Q: How does a binder grip a patch made mostly of loops, where charged side chains and exposed backbone lie among a few nonpolar groups? That is the problem at this site on a Nudix hydrolase domain-containing protein, and the binder is a nanobody.

Target sequence: MTMLYKKKVHAYITREKEGVMQLLVFKHRDIREAGIQVPGGTVYEGETLEAAILREVQEESGLRHFCIERFLSDYIIYMKEKKEYQKRHFFHISLLTDVKDTWEHIVSAGEEDKGLVFCYEWIDINKCPELAGKQGEFLHLLEDVYVK

Starting nanobody: QVQLVETGGGLVQPGGSLRLSCTASGFPFSFHDMNWVRQAPGKGLEWLSGIFSGGYYTYYADSVKGRFTISRDNAKNTLYLQMNSLQPDDTAVYFCAKNQYQGPPSRDIDDLDIWGQGTQVTVSS

Modelled complex:
């Protein structure tokens, strides 16, 4: 029994500000019901997971100077409306240079998201609301990076 | 110590050309977007041009588009401004400045956190 699934990547981008670890999240400016999300998207044919997460972070946020700290975990989910299984891979991302507290980004690529406006903000990771589509499933794995 | 030092200013006749250089030290130059800004006598600061950290994306104020070209050499930690077709109203002190943040292109002078001392450009017959 062979399971076919679409590979997806998602980024937990963090910073420490005034002793608080914060997570970068976004909302759609024009689609309120889409909920609070983290950057991510589909892994293309022939693309590695690392290449995909680097590309998706840049395309969806405009960030250009960051690095992968580590792979966190993955899960498989059935998406009823798309009639497909997805395997979603989560990465911890850190920043190499400063980032504003809020900004809007017009997504420049991607078949589904091109032209959408994403409104970015930082939230205290310990007070993080429920993220859309179970995107918050592995936030608890970031505990290992709190202590310095 | 973090520092930006502009060179290449001077006196030039109308219609002439000049190339400014800005040498950076004390921070990882290749990670940061850079800008040129000028201040004419008795006037406020005018943002002129920006360039992404990688050097492949540039953008300009309408007042200098087509006449000025921003570029950078990350191996030499140096930012450049090629200025062509100079006119008397280009007379100003020219500053290079570092954008504080990564992200979308910004023309906002308030986003610039590190500034050079400036170099004088005078355009007169």
């Amino acid at each position: 029994m062979t399971m076919l699934y679409k590979k997806k990547v998602h980024a937990y981008i963090t910073r420490e500000k005034e002793g608080v670890m914060q997570l970068l999240v976004f909302k759609h400016r024009d689609i309120r019901e889409a909920g609070i999300q983290v950057p991510g998207g589909t892994v293309y044919e022939g693309e590695t997971l690392e290449a995909a997460i680097l590309r998706e972070v840049q395309e969806e946020s405009g960030l250009r100077h960051f690095c992968i700290e580590r792979f966190l975990s993955d899960y498989i989910i059935y998406m009823k409306e798309k009639k497909e299984y997805q395997k979603r891979h989560f990465f911890h991302i850190s920043l190499l240079t400063d980032v504003k507290d809020t900004w809007e980004h017009i997504v420049s690529a991607g078949e589904e998201d091109k032209g959408l406006v994403f409104c970015y903000e930082w939230i205290d990771i310990n007070k993080c609301p429920e993220l859309a589509g179970k995107q918050g499933e592995f936030l608890h794995l970031l505990e290992d990076v709190y202590v310095k | 110590q973090v520092q930006l030092v502009e060179t290449g200013g001077g006196l030039v006749q109308p219609g002439g050309s000049l190339r400014l250089s800005c040498t950076a030290s004390g921070f990882p130059f290749s990670f940061h977007d850079m800008n040129w800004v000028r201040q004419a006598p008795g006037k406020g600061l005018e943002w002129l041009s920006g360039i992404f950290s990688g050097g492949y994306y540039t953008y300009y104020a309408d007042s200098v588009k087509g006449r000025f070209t921003i570029s950078r050499d990350n191996a030499k930690n140096t930012l450049y401004l090629q200025m062509n077709s100079l006119q008397p109203d280009d007379t100003a002190v020219y500053f290079c400045a570092k954008n504080q943040y990564q992200g979308p292109p910004s023309r906002d002078i308030d986003d610039l956190d590190i500034w050079g001392q400036g170099t004088q450009v005078t355009v007169s017959s």

A: It has to replace the water around those polar groups with suitable partners while covering the nonpolar ones. All structures and binding effects here are inferred by computation, not measured. Numbering is sequential along each chain, with no antibody scheme.

At the start, the binder's Asp33 in CDR1 and Phe52 in CDR2 meet target Arg64. In CDR3, Gln102 spans the target loops around Arg64 and Thr97, while Tyr101 and Asp111 reach target Lys100.

Q: Suppose F52Y+Q100N goes in. What happens to binding?

A: It is predicted to decrease, so the start remains the running best. The binder's Phe52 rests against target Arg64, and its Gln100 only grazes target Asp98. An added hydroxyl might disturb the fit against arginine, but the variant has no reliable pose, and neither substitution can be blamed alone.

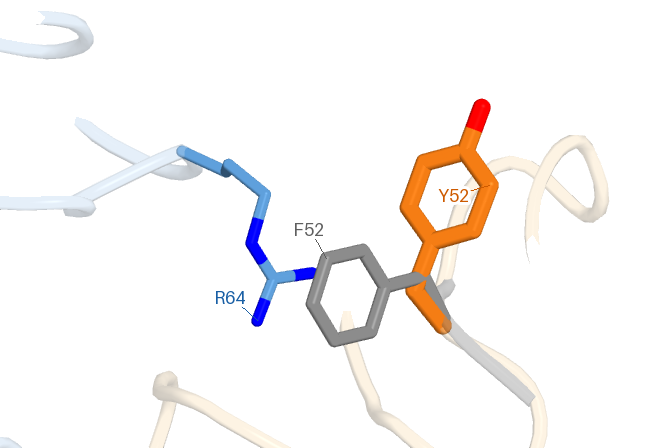
F52Y near target Arg64, overlaid on the earlier pose, with the old side chain gray, the new one orange and the target blue. Dashes in these pictures mark polar contacts in a single prediction; the text counts only contacts that most of the models share.

Q: Does Q100Y+Q102L+G103W outperform the running best?

A: No, it is predicted to underperform, and its placement is uncertain. Leucine cannot reproduce the side-chain hydrogen bonds of binder Gln102, which engages target Arg64, His65 and Thr97. Tryptophan may also crowd the spot where the backbone of binder Gly103 bonds to target Arg64.

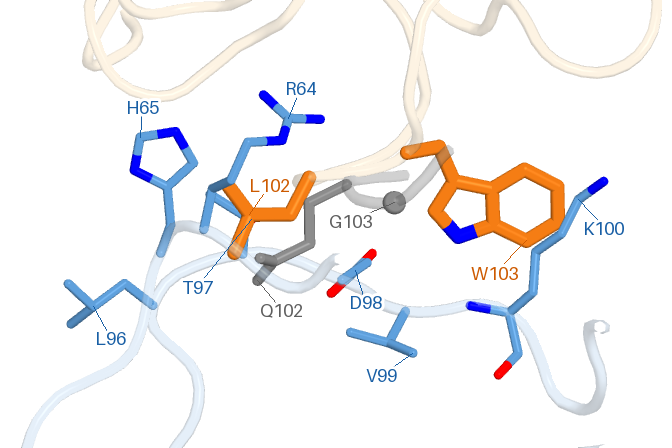
Q102L+G103W on the earlier pose, beside target Arg64, His65 and Leu96 through Lys100.

Q: Which binds more tightly, F31Y+Q100K+Q102D or the running best?

A: The variant, by prediction, and it becomes the running best. Binder Asp102 keeps the hydrogen bonds to the backbone of target Arg64, His65 and Asp98, gives up contact with Thr97 and Val99, and gains a salt bridge to Arg64. That charge pairing plausibly helps, though it is not isolated.

The binder's Tyr31 leans on target His65 and Thr97, where phenylalanine covers Leu96 and Thr97. Binder Lys100 only brushes target Asp98, and binder Pro104 gains contact with target His105.

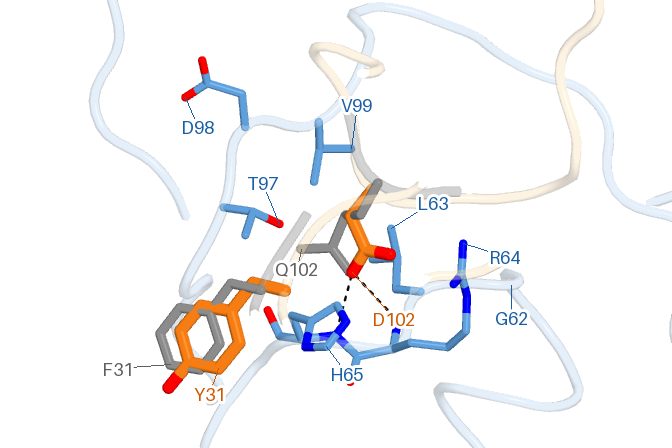
Q102D+F31Y among target Leu63, Arg64, His65, Thr97 and Asp98.

Q: True or false: H32Q+Y101W would boost affinity.

A: False; predicted affinity falls sharply, and the variant is set aside. The binder's His32 sits against target Thr97, and its Tyr101 lies along target Asp98, Val99 and Lys100. The new contacts are uncertain, but removing one ring and enlarging the other may spoil the fit along this loop.

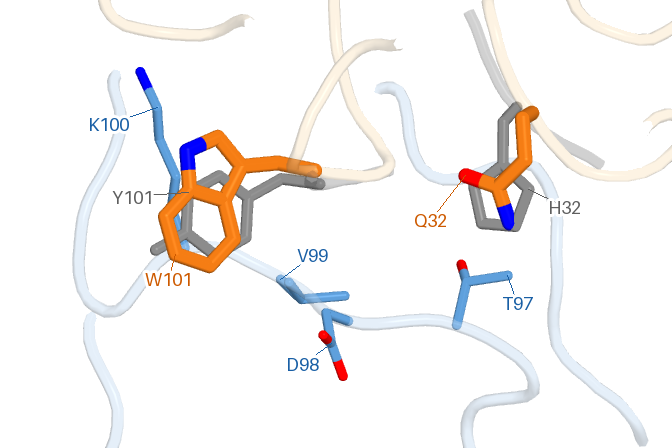
Y101W+H32Q beside target Thr97 through Lys100.

Q: Is D33R+S53Y+D102S beneficial, detrimental or neutral?

A: Strongly detrimental in the predictions, so the running best stands. Binder Asp33 and Asp102 form salt bridges with target Arg64, and binder Ser53 hydrogen-bonds to target Arg64 and His65. No dependable pose emerges, but removing the acids while adding a positive charge and a bulky ring probably leaves that arginine poorly accommodated.

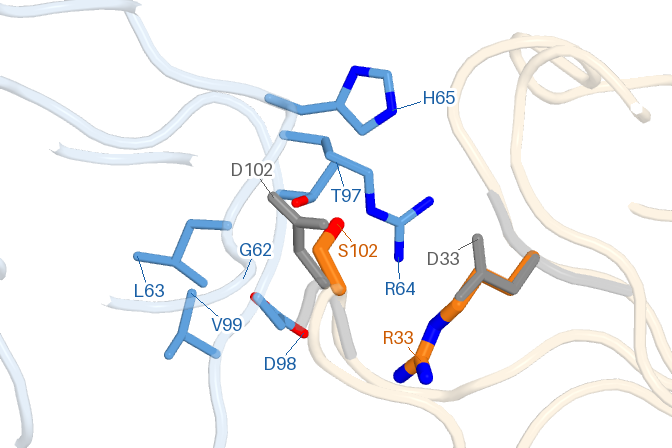
D102S+D33R on the earlier pose, around target Arg64, His65 and Asp98.

Q: With F52Y+D102G+D111F, is binding tightened or loosened?

A: Much loosened, by the look of the prediction, and nothing carries forward. The binder loses the acids that pair Asp102 with target Arg64 and Asp111 with target Lys100, and its ring beside Arg64 changes too. Lost charge pairing is a likely cause, although the new arrangement is unresolved.

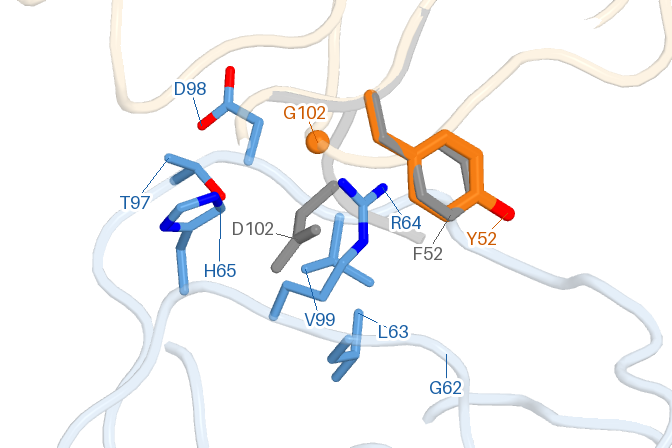
D102G+F52Y overlaid on the earlier pose, near target Leu63, Arg64 and His65.

Q: What happens to binding if S30T+Y101N is introduced?

A: Computed binding drops steeply, leaving the running best in place. Binder Ser30 hardly reaches target His65, whereas binder Tyr101 covers target Asp98 through Lys100. Asparagine offers much less packing surface, which makes it the likelier culprit, but there is no trustworthy pose to confirm that.

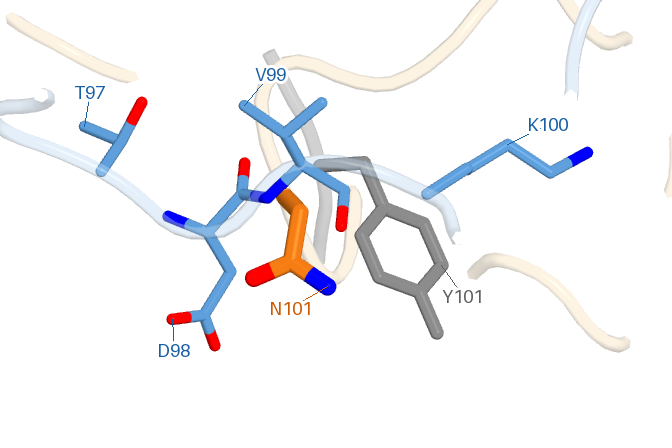
Y101N on the earlier pose, beside target Thr97 through Lys100.

Q: Does F52D+Y101H do better than the running best?

A: No, it is expected to bind far worse and is dropped. An acid near target Arg64 sounds attractive, but it costs the binder's Phe52 ring, and arginine packs well against aromatic faces. Histidine also shrinks the ring at binder position 101. With the geometry unsettled, either loss could matter.

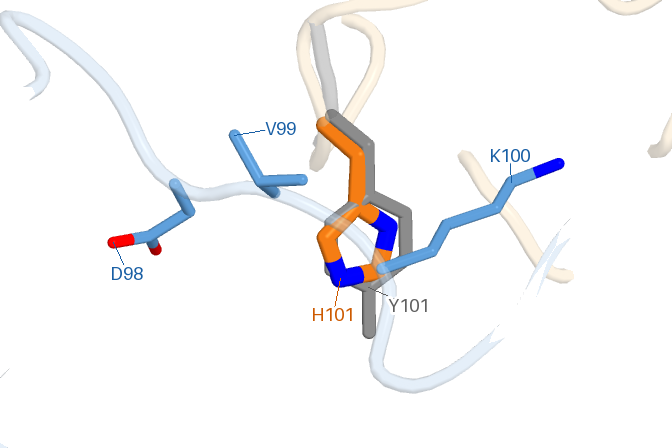
Y101H with target Asp98, Val99 and Lys100.

Q: Between S30E+Y101K and the running best, which holds the target more tightly?

A: The running best, by a wide predicted margin, so it stays. The binder's new lysine could in principle pair with target Asp98, and its glutamate could approach target His65, but no convincing pose supports either. A flexible, charged chain may be a poor replacement for the flat face of binder Tyr101.

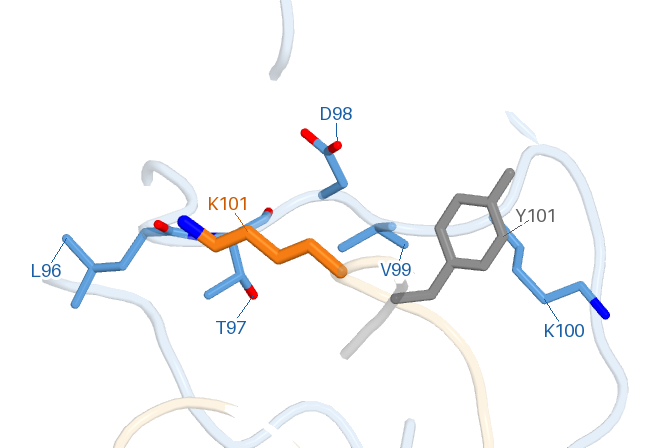
Y101K laid onto the earlier pose, along target Leu96 through Lys100.

Q: True or false: Y31I+F52Y+S53R raises affinity.

A: False; modelled affinity goes far down, and the variant is discarded. In the running best, these positions all touch target Arg64 or His65. Their replacements cannot be placed with confidence, but exchanging the binder's small, hydrogen-bonding Ser53 for arginine could bring both crowding and charge repulsion.

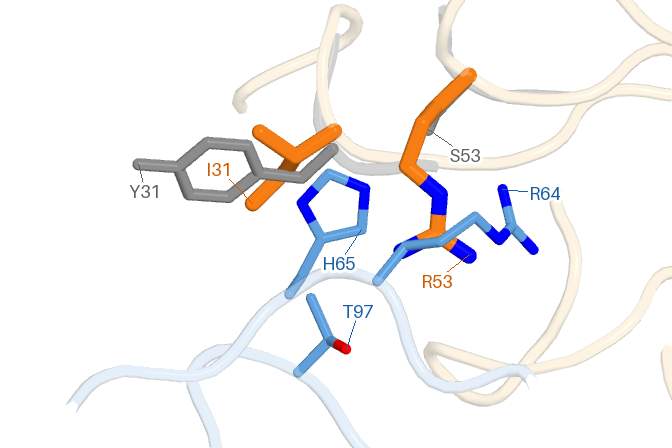
S53R+Y31I on the earlier pose, with target Arg64, His65 and Thr97.

Q: Choose a label for Y101H+D102M+G103W: beneficial, detrimental or neutral.

A: Detrimental, and heavily so by prediction; the running best is unchanged. The binder gives up Tyr101 along target Asp98 through Lys100, the charge of Asp102 beside target Arg64, and the backbone freedom of Gly103. No clear binding mode remains, so their shares of the loss are unknown.

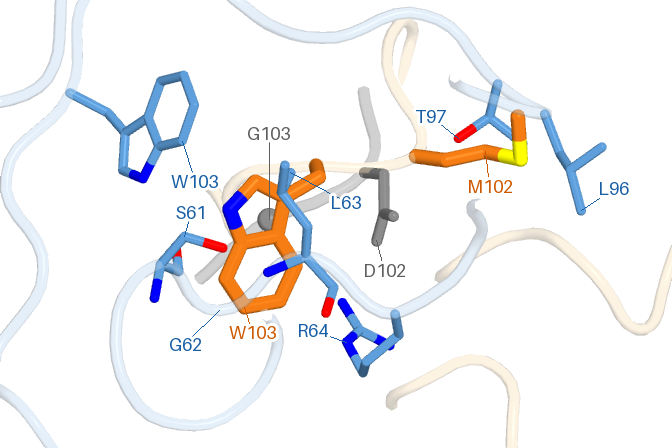
D102M+G103W on the earlier pose, near target Ser61 through Arg64, Thr97 and Trp103.

Q: Does D102W+G103W+D111E tighten or loosen binding?

A: It is predicted to loosen it greatly and is not kept. Glutamate preserves the charge that binder Asp111 offers target Lys100. Adjacent tryptophans are more drastic, replacing compact residues that bond to target Arg64. They probably do not fit, though the variant's contacts are undetermined.

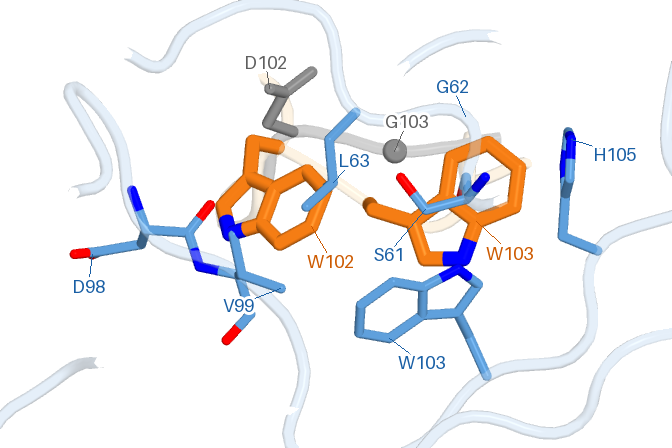
D102W+G103W on the earlier pose, near target Leu63, Val99, Trp103 and His105.

Q: Suppose the substitutions are Y31A+S53G+Y101F. How does binding respond?

A: Predicted binding decreases greatly, so the running best holds. Alanine removes the binder ring lying against target His65 and Thr97, glycine removes the hydroxyl near target Arg64 and His65, and phenylalanine lacks the hydroxyl of binder Tyr101. The pose is doubtful, and the combined result does not show whether phenylalanine alone would be tolerated.

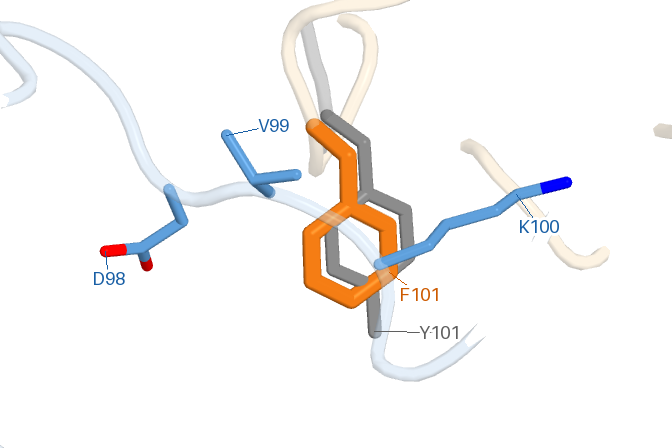
Y101F beside target Asp98, Val99 and Lys100.

Q: Does Y31M+D111E outperform the running best?

A: Yes, by a large predicted margin, and it takes over as the running best. Binder Met31 keeps the backbone hydrogen bond to target His65 and the packing against His65 and Thr97, and also reaches Leu96. A flexible, nonpolar chain may suit that surface. Binder Glu111 retains the salt bridge to target Lys100 and now rests against it as well. Either substitution, or both, could supply the gain.

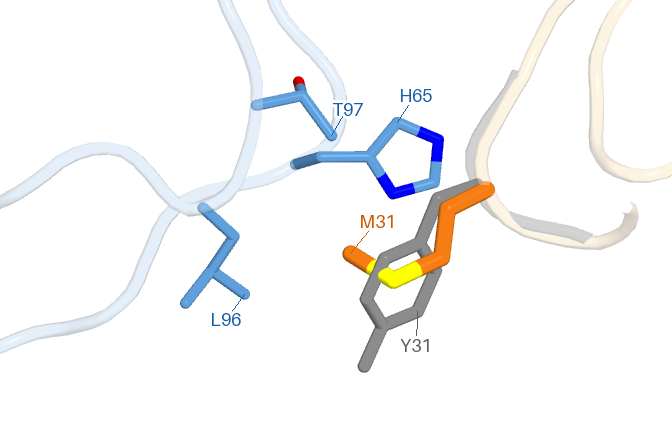
Y31M with target His65, Leu96 and Thr97.

Q: Compare Y56G+K100Q+E111D with the running best: which binds more tightly?

A: The variant is predicted to, and it becomes the running best. The contacts do not explain why. Binder position 56 has no steady contact before or after, and position 100 still just skims target Asp98. Binder Asp111 keeps both the salt bridge and the packing with target Lys100, so that packing apparently does not require glutamate.

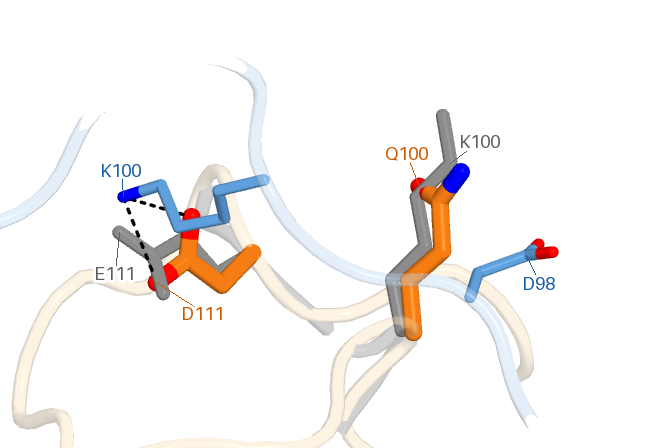
E111D+K100Q near target Asp98 and Lys100.

Q: True or false: M31L+D102W+P104F would increase affinity.

A: False; expected affinity is far lower, and the running best is retained. Tryptophan removes the binder's Asp102 charge beside target Arg64. Phenylalanine replaces binder Pro104, which nestles against target Gly62, Trp103 and His105 and may help shape CDR3. Leucine puts a branched chain where methionine meets target Leu96. Without a credible pose, these effects cannot be separated.

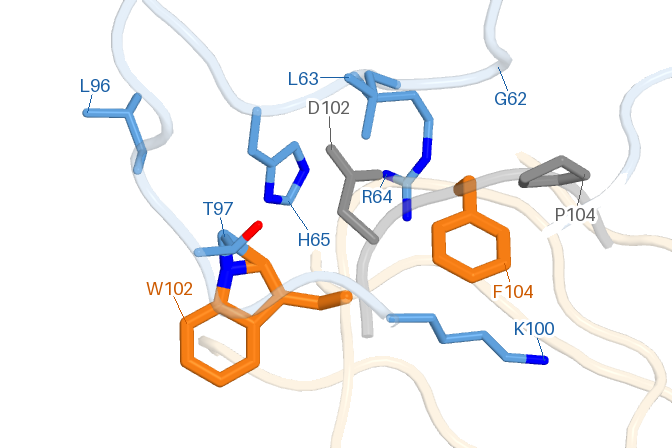
D102W+P104F on the earlier pose, near target Gly62 through His65, Leu96 and Thr97.

Q: Which design is best overall?

A: The one carrying F31M+Y56G+Q102D relative to the start. It is predicted to bind far better, with a confidently modelled interface.

Final sequence: QVQLVETGGGLVQPGGSLRLSCTASGFPFSMHDMNWVRQAPGKGLEWLSGIFSGGGYTYYADSVKGRFTISRDNAKNTLYLQMNSLQPDDTAVYFCAKNQYDGPPSRDIDDLDIWGQGTQVTVSS

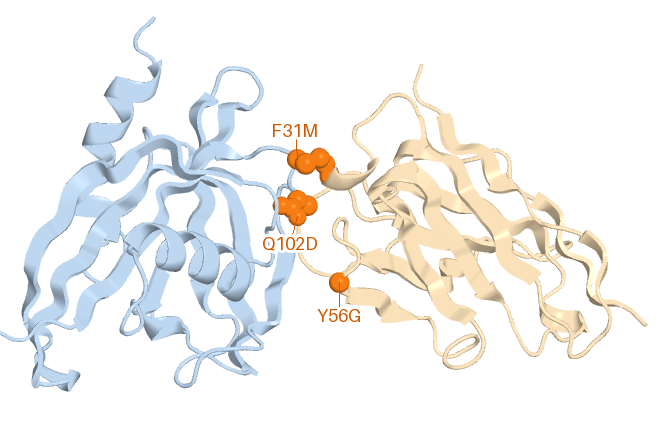
The whole final complex, with the target pale blue, the binder pale orange and side chains that differ from the start as orange spheres.

Q: So what does this target want from a binder?

A: The predictions favor surrounding target Arg64 with acids at binder positions 33 and 102, the ring of Phe52, a small polar Ser53 and the backbone of Gly103. Binder Asp102 also links the target's loops through backbone hydrogen bonds.

Around that center, they favor the binder's flexible Met31 against target His65, Leu96 and Thr97, its His32 against target Thr97, its Tyr101 along target Asp98 through Lys100, and its Pro104 against target Trp103 and His105. Either acid at binder position 111 can partner target Lys100.

They disfavor bulky side chains at binder positions 102 to 104, positive charge near target Arg64, and replacing the binder's Phe52 or Tyr101. Because every variant combines substitutions, each single-position preference remains an inference.